# Shaping an antibody Fv against a DUF4099 protein

The target was a DUF4099 domain-containing protein from Bacteroides faecis, or possibly one domain of it. Its site combined a helical stretch, carrying both charged and nonpolar side chains, with a neighbouring, largely hydrophobic strand.

Target sequence: MNTVRFELIELPYPTLARFGLTQEMIEDLPMRVLDEICDGRHSPVLPVRVRDEKGELIESRSRFALVRRDDGRPDVVFYPVLESSPLERYV

Starting antibody Fv: VH: QVQLVETGGGLVQPGGSLRLSCEASEITISKSLMTWVRQAPGKGLEWVSLIFRNGMTLLSDSLKGRFTVSRDNSKNTMNLEMNSLRAGDTAVYYCARPQSSKSSYIGVWGQGTTVTVSS VL: AIQLTQSPSSLSASVGDRVTITCQATHDIGGYLNWYQQKPGKAPKLLIYDASKLHTGVPSRFSGSGFGTTFTFTISSLQPEDIATYFCHQALSLDSIFGPGTKVEIK

Folding the sequences together gives this model.
């Protein structure tokens, strides 16, 4: 039994939306991608919005994965894509 | 009946620029996942870009820095701005709507617009 | 990234012949594979989705099968109007990967 599994209804949409990943955008992802995300694996590289050091909203690239907090609530970890390394731009 | 119509293709010199537009009827582009796909003469189909319903975009890595995808919701159009064009960009450019439901196929295609990059 | 290959790259057959085209994926894509027909000068047209399901209005002589990495597209009795190029398309990833195509001609 896979205890890392998440249901689409429980995804932390407010947290994802702060980074431009709205619920409707997540729902547009292919079924296999959603299944992998819900199994706790990494998302594909997606466009995200983050704030830079000056507080300006900029567009960037990132993967994310779902995790469980100690209390069992779902949370998100982001893995930014490093533009200085070609090998890391897709993974 | 849903229709997609591409315009803006033409003959351009290497290093030049073009702007393609895709106008939709009977669908609202801002409520649809939309894509650009191209086909070089005698070659297969190549994905160019995707625009999500929330307006965020993905572009093929080989085209980043040269192409930009956008949409104009007031005109119900999706646009592809192409800069620093090369001979390898010669193709028919299609706009298309991928299905965002349980089945992930591309059911609606425009007729395409031809871009020719020639010295 | 997932890559697709098709075999053969081209074929010639007689009207009434059974035609078979194979698509291979580098990674397990389950049943998430589609087939398109493209006639000269025209946009692609969906024939088969989810490996084996016929799209609305597609003649029953077209069929598809497969799962995982190997997929087959079949025309049970080739007709003159079936002269076209046929493409597989994996629907698993956002960047829509297409096979290189198979050109079908009449002898």
């Amino acid at each position: 039994m896979n205890t890392v599994r998440f249901e689409l209804i429980e995804l932390p949409y407010p947290t994802l939306a702060r980074f431009g990943l709205t619920q409707e955008m997540i729902e547009d992802l292919p079924m296999r991608v959603l299944d992998e995300i819900c199994d706790g694996r990494h998302s594909p590289v997606l466009p995200v919005r983050v704030r830079d050091e000056k507080g300006e909203l900029i567009e960037s690239r990132s993967r994310f994965a779902l995790v469980r907090r100690d209390d069992g609530r779902p949370d998100v970890v982001f893995y930014p894509v490093l533009e200085s390394s070609p090998l890391e731009r897709y993974v | 009946q849903v229709q997609l119509v591409e315009t803006g293709g033409g003959l351009v010199q290497p290093g030049g620029s073009l702007r393609l537009s895709c106008e939709a009827s009977e669908i609202t582009i801002s409520k649809s996942l939309m894509t650009w796909v191209r086909q070089a003469p005698g070659k297969g189909l190549e994905w160019v870009s995707l625009i999500f319903r929330n307006g965020m975009t993905l572009l093929s890595d080989s085209l980043k820095g040269r192409f930009t995808v956008s949409r104009d919701n007031s005109k119900n159009t999706m646009n592809l701005e192409m800069n620093s064009l090369r001979a390898g960009d010669t193709a028919v450019y299609y706009c298309a709507r991928p299905q965002s439901s349980k089945s992930s196929y591309i059911g609606v295609w425009g007729q395409g617009t031809t871009v020719t990059v020639s010295s | 990234a997932i890559q697709l290959t098709q075999s053969p790259s081209s074929l010639s057959a007689s009207v009434g012949d059974r035609v078979t085209i194979t698509c291979q994926a580098t990674h397990d894509i389950g049943g998430y594979l589609n087939w398109y027909q493209q006639k000269p000068g025209k946009a692609p047209k969906l024939l088969i989705y989810d490996a084996s399901k016929l799209h609305t209005g597609v003649p029953s002589r077209f069929s598809g099968s497969g799962f995982g990495t190997t997929f087959t597209f079949t025309i049970s009795s080739l007709q003159p109007e079936d002269i076209a190029t046929y493409f597989c398309h994996q629907a698993l990833s956002l960047d829509s990967i297409f096979g290189p195509g198979t050109k079908v001609e009449i002898k």

All structures and binding changes here came from a computer model, and none was measured. Numbering runs sequentially along each chain, not by an antibody scheme. Binder residues are marked VH or VL, and unmarked residues belong to the target. Each trial was built on and compared with the parent sequence, the best design up to that point.

## CDR-H2 and the light-chain loops

Trial 1 combined VH F52R/N54D/P98I with VL I29G. In CDR-H2, VH Phe52 had rested against Met25 and Pro47, while VH Asn54 touched Met25 and hydrogen-bonded to Thr22 and the Gly20 backbone. VH Pro98 in CDR-H3 had no lasting contact, and VL Ile29 in CDR-L1 grazed Arg32. The modelled interaction got much weaker, and no reliable pose emerged. Putting charges beside a nonpolar patch was a plausible cause.

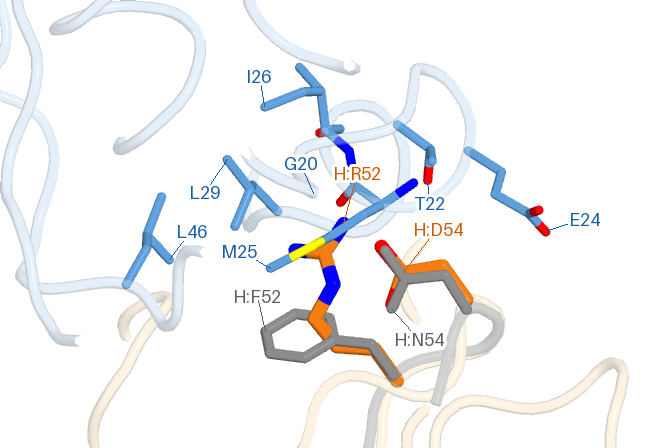
VH F52R/N54D overlaid on the parent pose near Gly20, Thr22 and Met25, with old side chains gray, new ones orange and target residues blue. These views use one predicted model apiece and draw its polar contacts as dashes; the description keeps to bonds found in a majority of the models.

Trial 2 paired VH L33N in CDR-H1 with VL S93F in CDR-L3, replacing residues that brushed Asp28 and Pro30, respectively. The pair was predicted to be very harmful. VL Phe93 reached Glu88 and Arg89 in a shifted pose, VH Asn33 made no steady contact, and VH Asn54 lost its bond to Thr22. The large ring may have drawn the Fv out of position.

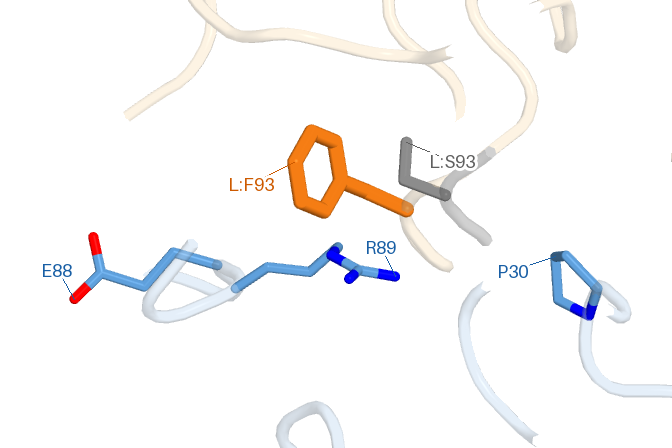
VL S93F with Pro30, Glu88 and Arg89.

In trial 3, VH F52R/M56E accompanied VL Y32E/L94R. Beside the VH Phe52 contact with Met25 and Pro47, VH Met56 had covered Gly20 and the strand from Pro47 to Arg49. VL Tyr32 had lain against Met31 and Arg32, and VL Leu94 against Leu29 and Pro30. The modelled interaction weakened sharply. The Fv could not be placed with confidence, probably because so much packing surface had become charged.

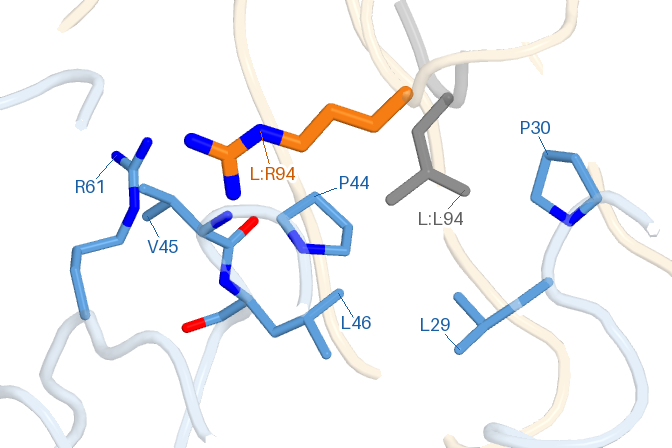
VL L94R overlaid on the parent pose near Leu29, Pro30, Pro44 and Arg61.

Trial 4 made VH F52M/L58I. The old side chains had shared Pro47, with VH Phe52 also touching Met25 and VH Leu58 touching Leu46. These substitutions were predicted to be very harmful and left the pose uncertain. Both were hydrophobic, which suggested that shape also mattered at one or both positions.

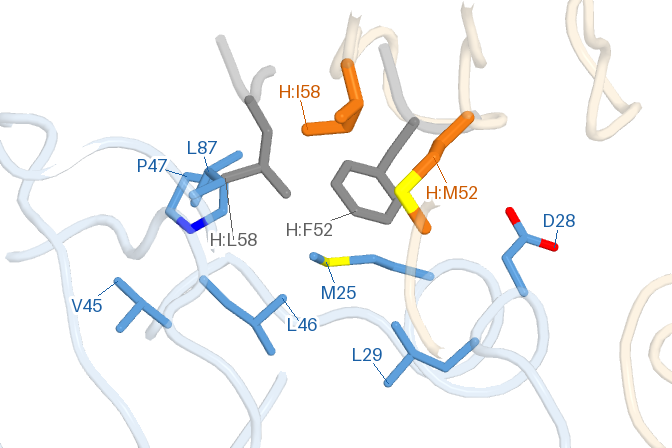
VH F52M/L58I with Met25, Leu46 and Pro47.

Trial 5 joined VH F52G/T57N/L58I to VL L94F. VH Phe52 and VH Leu58 had together covered Met25, Leu46 and Pro47, VH Thr57 had skimmed Pro47 and Glu59, and VL Leu94 had met Leu29 and Pro30. The modelled interaction became far weaker, with no dependable pose. Losing the VH Phe52 ring could have left a gap, although its effect was not isolated.

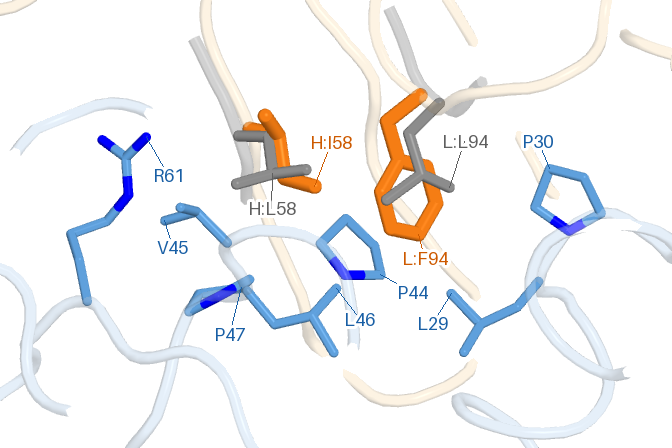
VL L94F and VH L58I overlaid on the parent pose near Leu29, Pro30, Leu46 and Pro47.

## Around target Pro30, Met31 and Arg32

Trial 6 tested VH K102T with VL Y32R. VH Lys102 in CDR-H3 had just reached Met31, whereas VL Tyr32 leaned on both Met31 and Arg32. The modelled interaction got weaker. VH Thr102 had no steady contact, and the new VL arginine only brushed Met31. A positive side chain was probably a poor replacement for a ring beside the target's own arginine.

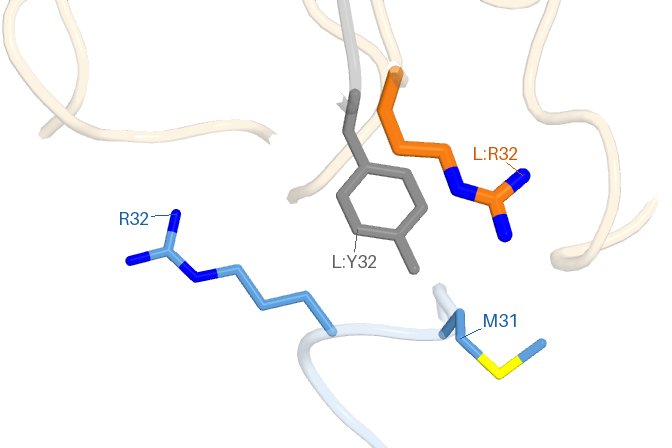
VL Y32R with the target's Met31 and Arg32.

Trial 7 brought together VH P98V and VL L92I. The proline had no regular partner on the target, and the leucine had rested on Arg32. The pair was predicted to be helpful and entered the parent sequence. VL Ile92 kept the Arg32 contact, while VH Val98 still had no steady one. Elsewhere, framework VH Lys64 gained a salt bridge to Glu83, and VH Met56 traded Gly20 for Met25. The benefit may have been indirect, since contacts at the substituted positions did not explain it.

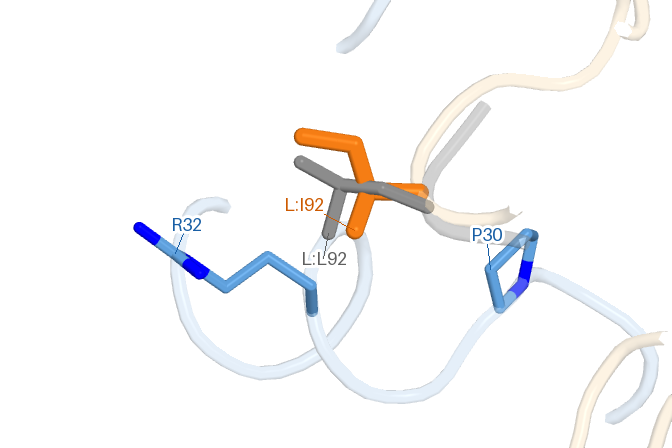
VL L92I with Pro30 and Arg32.

Trial 8 introduced VH F52Y/S100D, changing the ring on Met25 and Pro47 and a CDR-H3 serine that hydrogen-bonded to the Asp28 backbone. A much weaker modelled interaction followed. VH Tyr52 kept the ring's partners, but VH Asp100 lost the bond. Aspartate cannot normally donate a side-chain hydrogen bond and may have been repelled by Asp28, though the tyrosine hydroxyl could also have carried a cost.

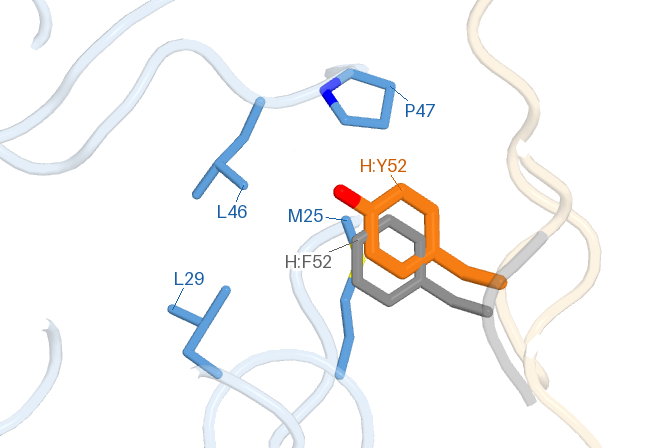
VH F52Y with Met25, Leu29, Leu46 and Pro47.

Trial 9 combined VH T57S with VL A91L/I92L, returning VL position 92 to leucine. VH Thr57 had lightly touched Pro47 and Glu59, VL Ala91 had grazed Pro30, and VL Ile92 had sat against Arg32. The modelled interaction got stronger, and all three substitutions were carried forward. VL Leu92 now spanned Pro30 and Arg32, while the other two positions stayed marginal. VH Ser101 gained a backbone-to-backbone hydrogen bond with Met31, VH Leu33 settled against Asp28, and VH Leu58 against Leu46. Together these suggested a closer fit across the site.

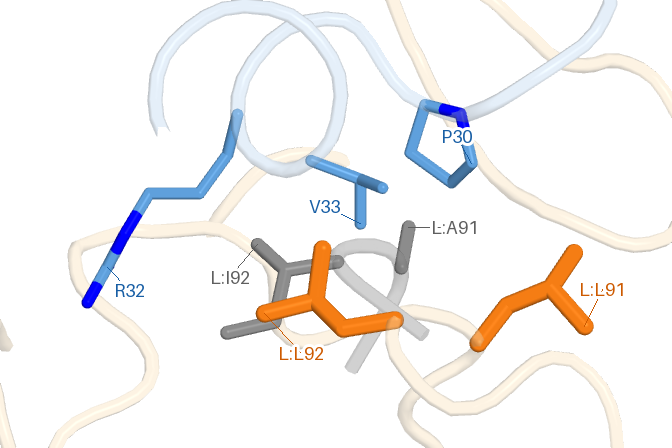
VL A91L/I92L with Pro30, Arg32 and Val33.

## CDR-H2 and the acidic face of the helix

Trial 10 made VH R53N/M56V and VL L94Y. VH Arg53 had formed salt bridges with Glu24 and Asp28, VH Met56 had lain along Pro47 to Arg49, and VL Leu94 had contacted Leu29, Pro30 and Pro44. The set was predicted to be very harmful and gave no trustworthy pose. Lost charge pairing and altered packing were both plausible reasons.

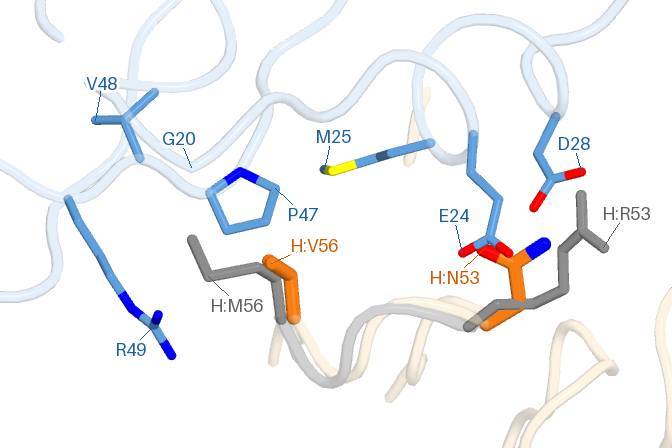
VH R53N/M56V overlaid on the parent pose near Glu24, Asp28, Pro47 and Arg49.

Trial 11, VH F52G/N54G, replaced the ring on Met25 and Pro47 and the amide bonded to Gly20 and Thr22. The modelled interaction got far weaker, and the pose was unresolved. Glycine offers no side chain for either job, and two of them may also have loosened the loop.

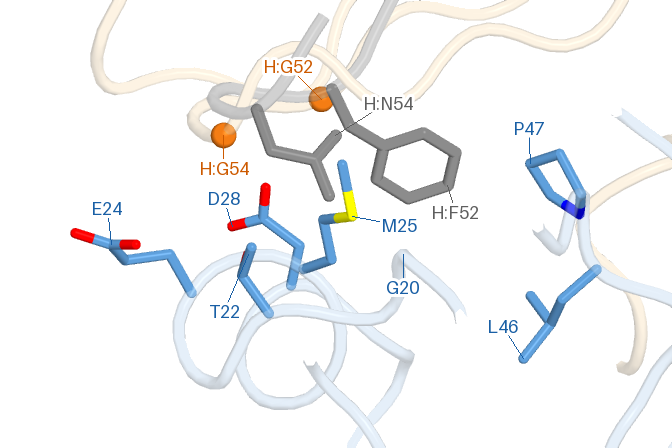
VH F52G/N54G with Gly20, Thr22, Met25 and Pro47.

In trial 12, VH R53H came with VL L91W. The arginine had paired with Glu24 and Asp28, while the leucine skimmed Pro30. This combination was predicted to be very harmful. VH His53 touched both acids and hydrogen-bonded to Asp28 but formed no salt bridges, and VL Trp91 still only grazed Pro30. The hydrogen bonds to Thr22 and Met31 also disappeared. A shorter, mostly neutral histidine probably could not stand in for arginine, though the tryptophan's bulk may have contributed.

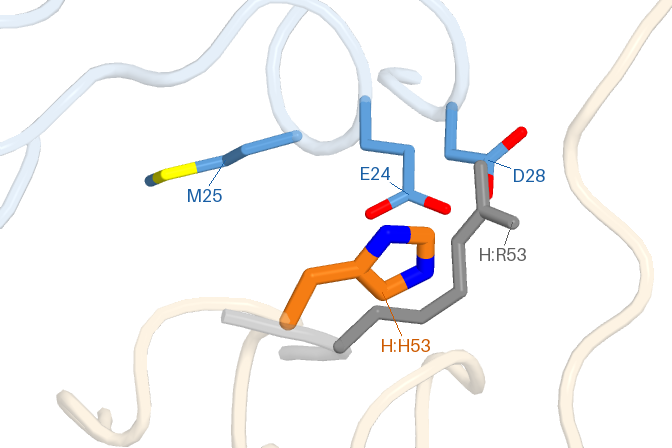
VH R53H with Glu24, Met25 and Asp28.

Trial 13 used VH F52Y/S100I, again changing the residue on Met25 and Pro47 and the one bonded to the Asp28 backbone. The modelled interaction weakened greatly. VH Tyr52 retained its neighbours, VH Ile100 touched Asp28 without bonding to it, and VH Asn54 lost Thr22. As in trial 8, either the added hydroxyl on the ring or the missing serine hydroxyl could have been responsible.

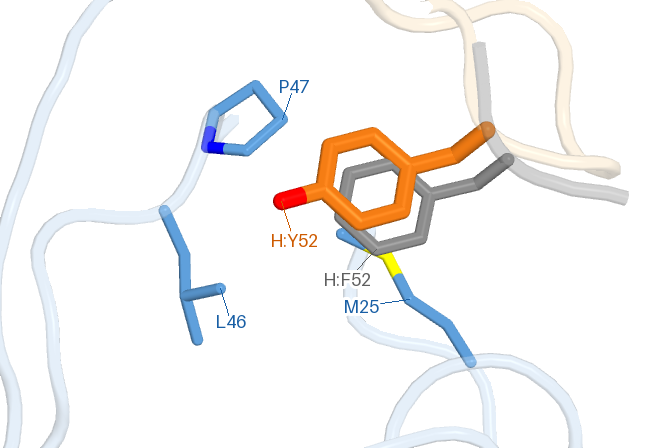
VH F52Y with Met25, Leu46 and Pro47.

Trial 14 combined VH F52L/S57G with VL L92I. VH Phe52 had covered Met25 and Pro47, VH Ser57 had brushed Pro47, and VL Leu92 had spanned Pro30 and Arg32. The substitutions were predicted to be very harmful, and the model found no convincing placement. Because VL Ile92 had been tolerated in trial 7, the CDR-H2 changes were the likelier cause.

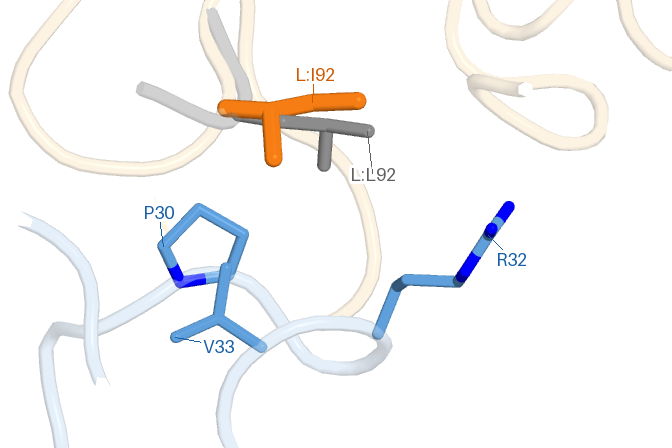
VL L92I overlaid on the parent pose near Pro30, Arg32 and Val33.

Trial 15 tested VH N54D/S57L. The asparagine had engaged Gly20, Thr22 and Met25, and the serine had just reached Pro47. The modelled interaction became much weaker. VH Asp54 kept only the Thr22 bond, while VH Leu57 remained peripheral. The likely problem was that aspartate lacks the amide NH₂ needed to bond to a backbone carbonyl such as that of Gly20.

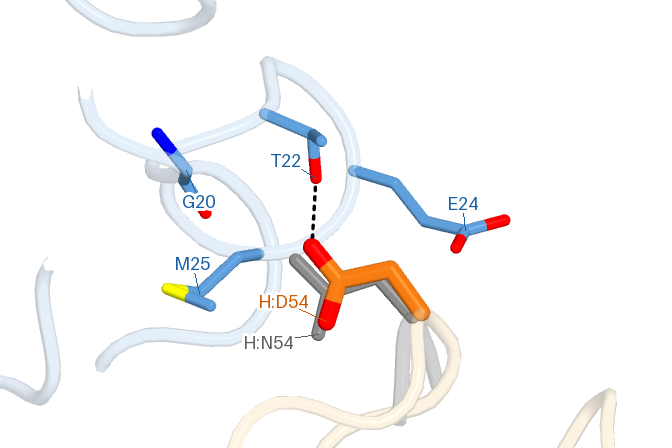
VH N54D with Gly20, Thr22, Glu24 and Met25.

## CDR-H3 and its neighbouring loops

Trial 16 joined VH S100K to VL G30R/L94G. VH Ser100 had bonded to the Asp28 backbone, VL Gly30 had grazed Arg32, and VL Leu94 had nestled against Leu29, Pro30 and Pro44. The set was predicted to be harmful. In a shifted pose, VH Lys100 bonded to the backbones of Glu27 and Leu29, but VL Arg30 sat near the like charge of Arg41 and VL Gly94 had no steady contact. VL Leu92 also lost its packing. The light-chain losses apparently outweighed the new bonds.

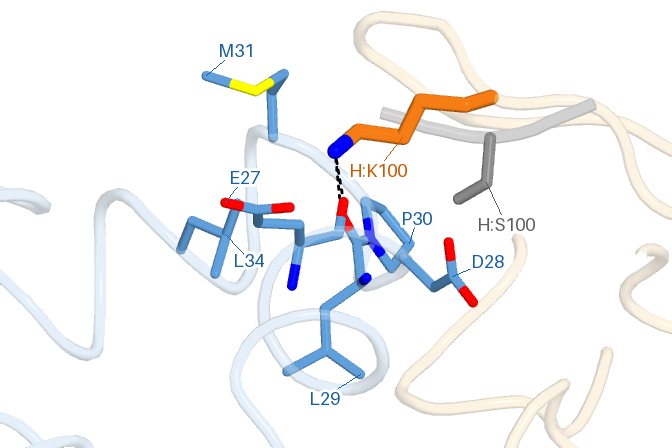
VH S100K with Glu27, Asp28 and Leu29.

Trial 17 made VH L33I/S57I/K102S with VL I29L. VH Leu33 had rested on Asp28 and VH Lys102 on Met31, while VH Ser57 and VL Ile29 lightly touched Pro47 and Arg32, respectively. The modelled interaction got stronger, and this variant became the parent sequence. The new residues kept the same partners, though VH Ser102 only brushed Met31, and VH Met56 regained Met25. These small contact changes did not clearly explain the gain.

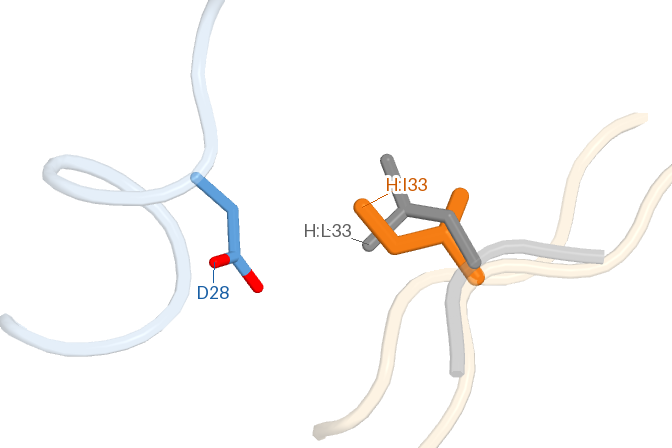
VH L33I with Asp28.

Trial 18 paired VH S100T/S101D/S102G with VL L94E. The serine stretch had supplied hydrogen bonds to the backbones of Asp28 and Met31, and the leucine had covered Leu29, Pro30 and Pro44. The combination was predicted to be very harmful. Those bonds vanished, VL Glu94 lay against Pro44 and Val45, and VL Asp28 and VL Leu92 lost their hold on Arg32. Acids probably suited neither the surroundings of the target's Asp28 nor the nonpolar patch at Leu29.

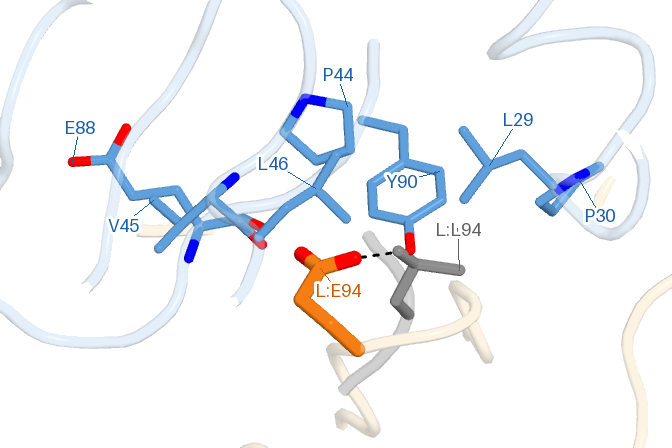
VL L94E with Leu29, Pro30, Pro44 and Val45.

## The whole interface

The best design came from trial 17, and its modelled interaction was far stronger than the starting design's, with a confidently predicted interface. It carried VH L33I/T57I/P98V/K102S and VL I29L/A91L.

Final sequence: VH: QVQLVETGGGLVQPGGSLRLSCEASEITISKSIMTWVRQAPGKGLEWVSLIFRNGMILLSDSLKGRFTVSRDNSKNTMNLEMNSLRAGDTAVYYCARVQSSSSSYIGVWGQGTTVTVSS VL: AIQLTQSPSSLSASVGDRVTITCQATHDLGGYLNWYQQKPGKAPKLLIYDASKLHTGVPSRFSGSGFGTTFTFTISSLQPEDIATYFCHQLLSLDSIFGPGTKVEIK

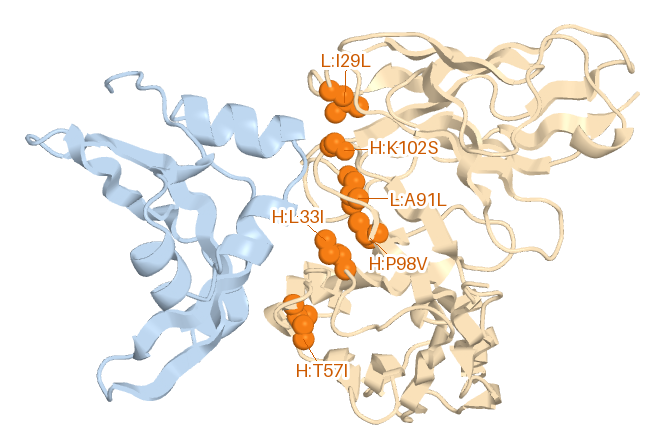
The final complex, with the target pale blue, the binder pale orange and side chains that differ from the start as orange spheres.

The predictions favored keeping the main CDR-H2 contacts: the plain aromatic ring of VH Phe52 on Met25 and Pro47, the positive charge of VH Arg53 at Glu24 and Asp28, the amide of VH Asn54 at Gly20 and Thr22, and hydrophobic VH Met56 and VH Leu58 along the strand. They also favored small, neutral VH Ser100 and VH Ser101 beside the target's backbone, VL Tyr32 against Arg32, and aliphatic side chains at VL positions 92 and 94 around Pro30. Framework salt bridges, from VH Asp61 to Arg61 and VH Lys64 to Glu83, added to the interface.

Predicted gains came from groups of uncharged replacements, mostly at lightly contacting positions, that left this core in place. The model disfavored combinations that put charge on nonpolar patches, reshaped VH Phe52 or VL Leu94, removed the VH Arg53 charge, or swapped hydrogen-bonding residues for aspartate. Since every trial changed several residues, these preferences were inferred from patterns, and no single substitution was tested alone.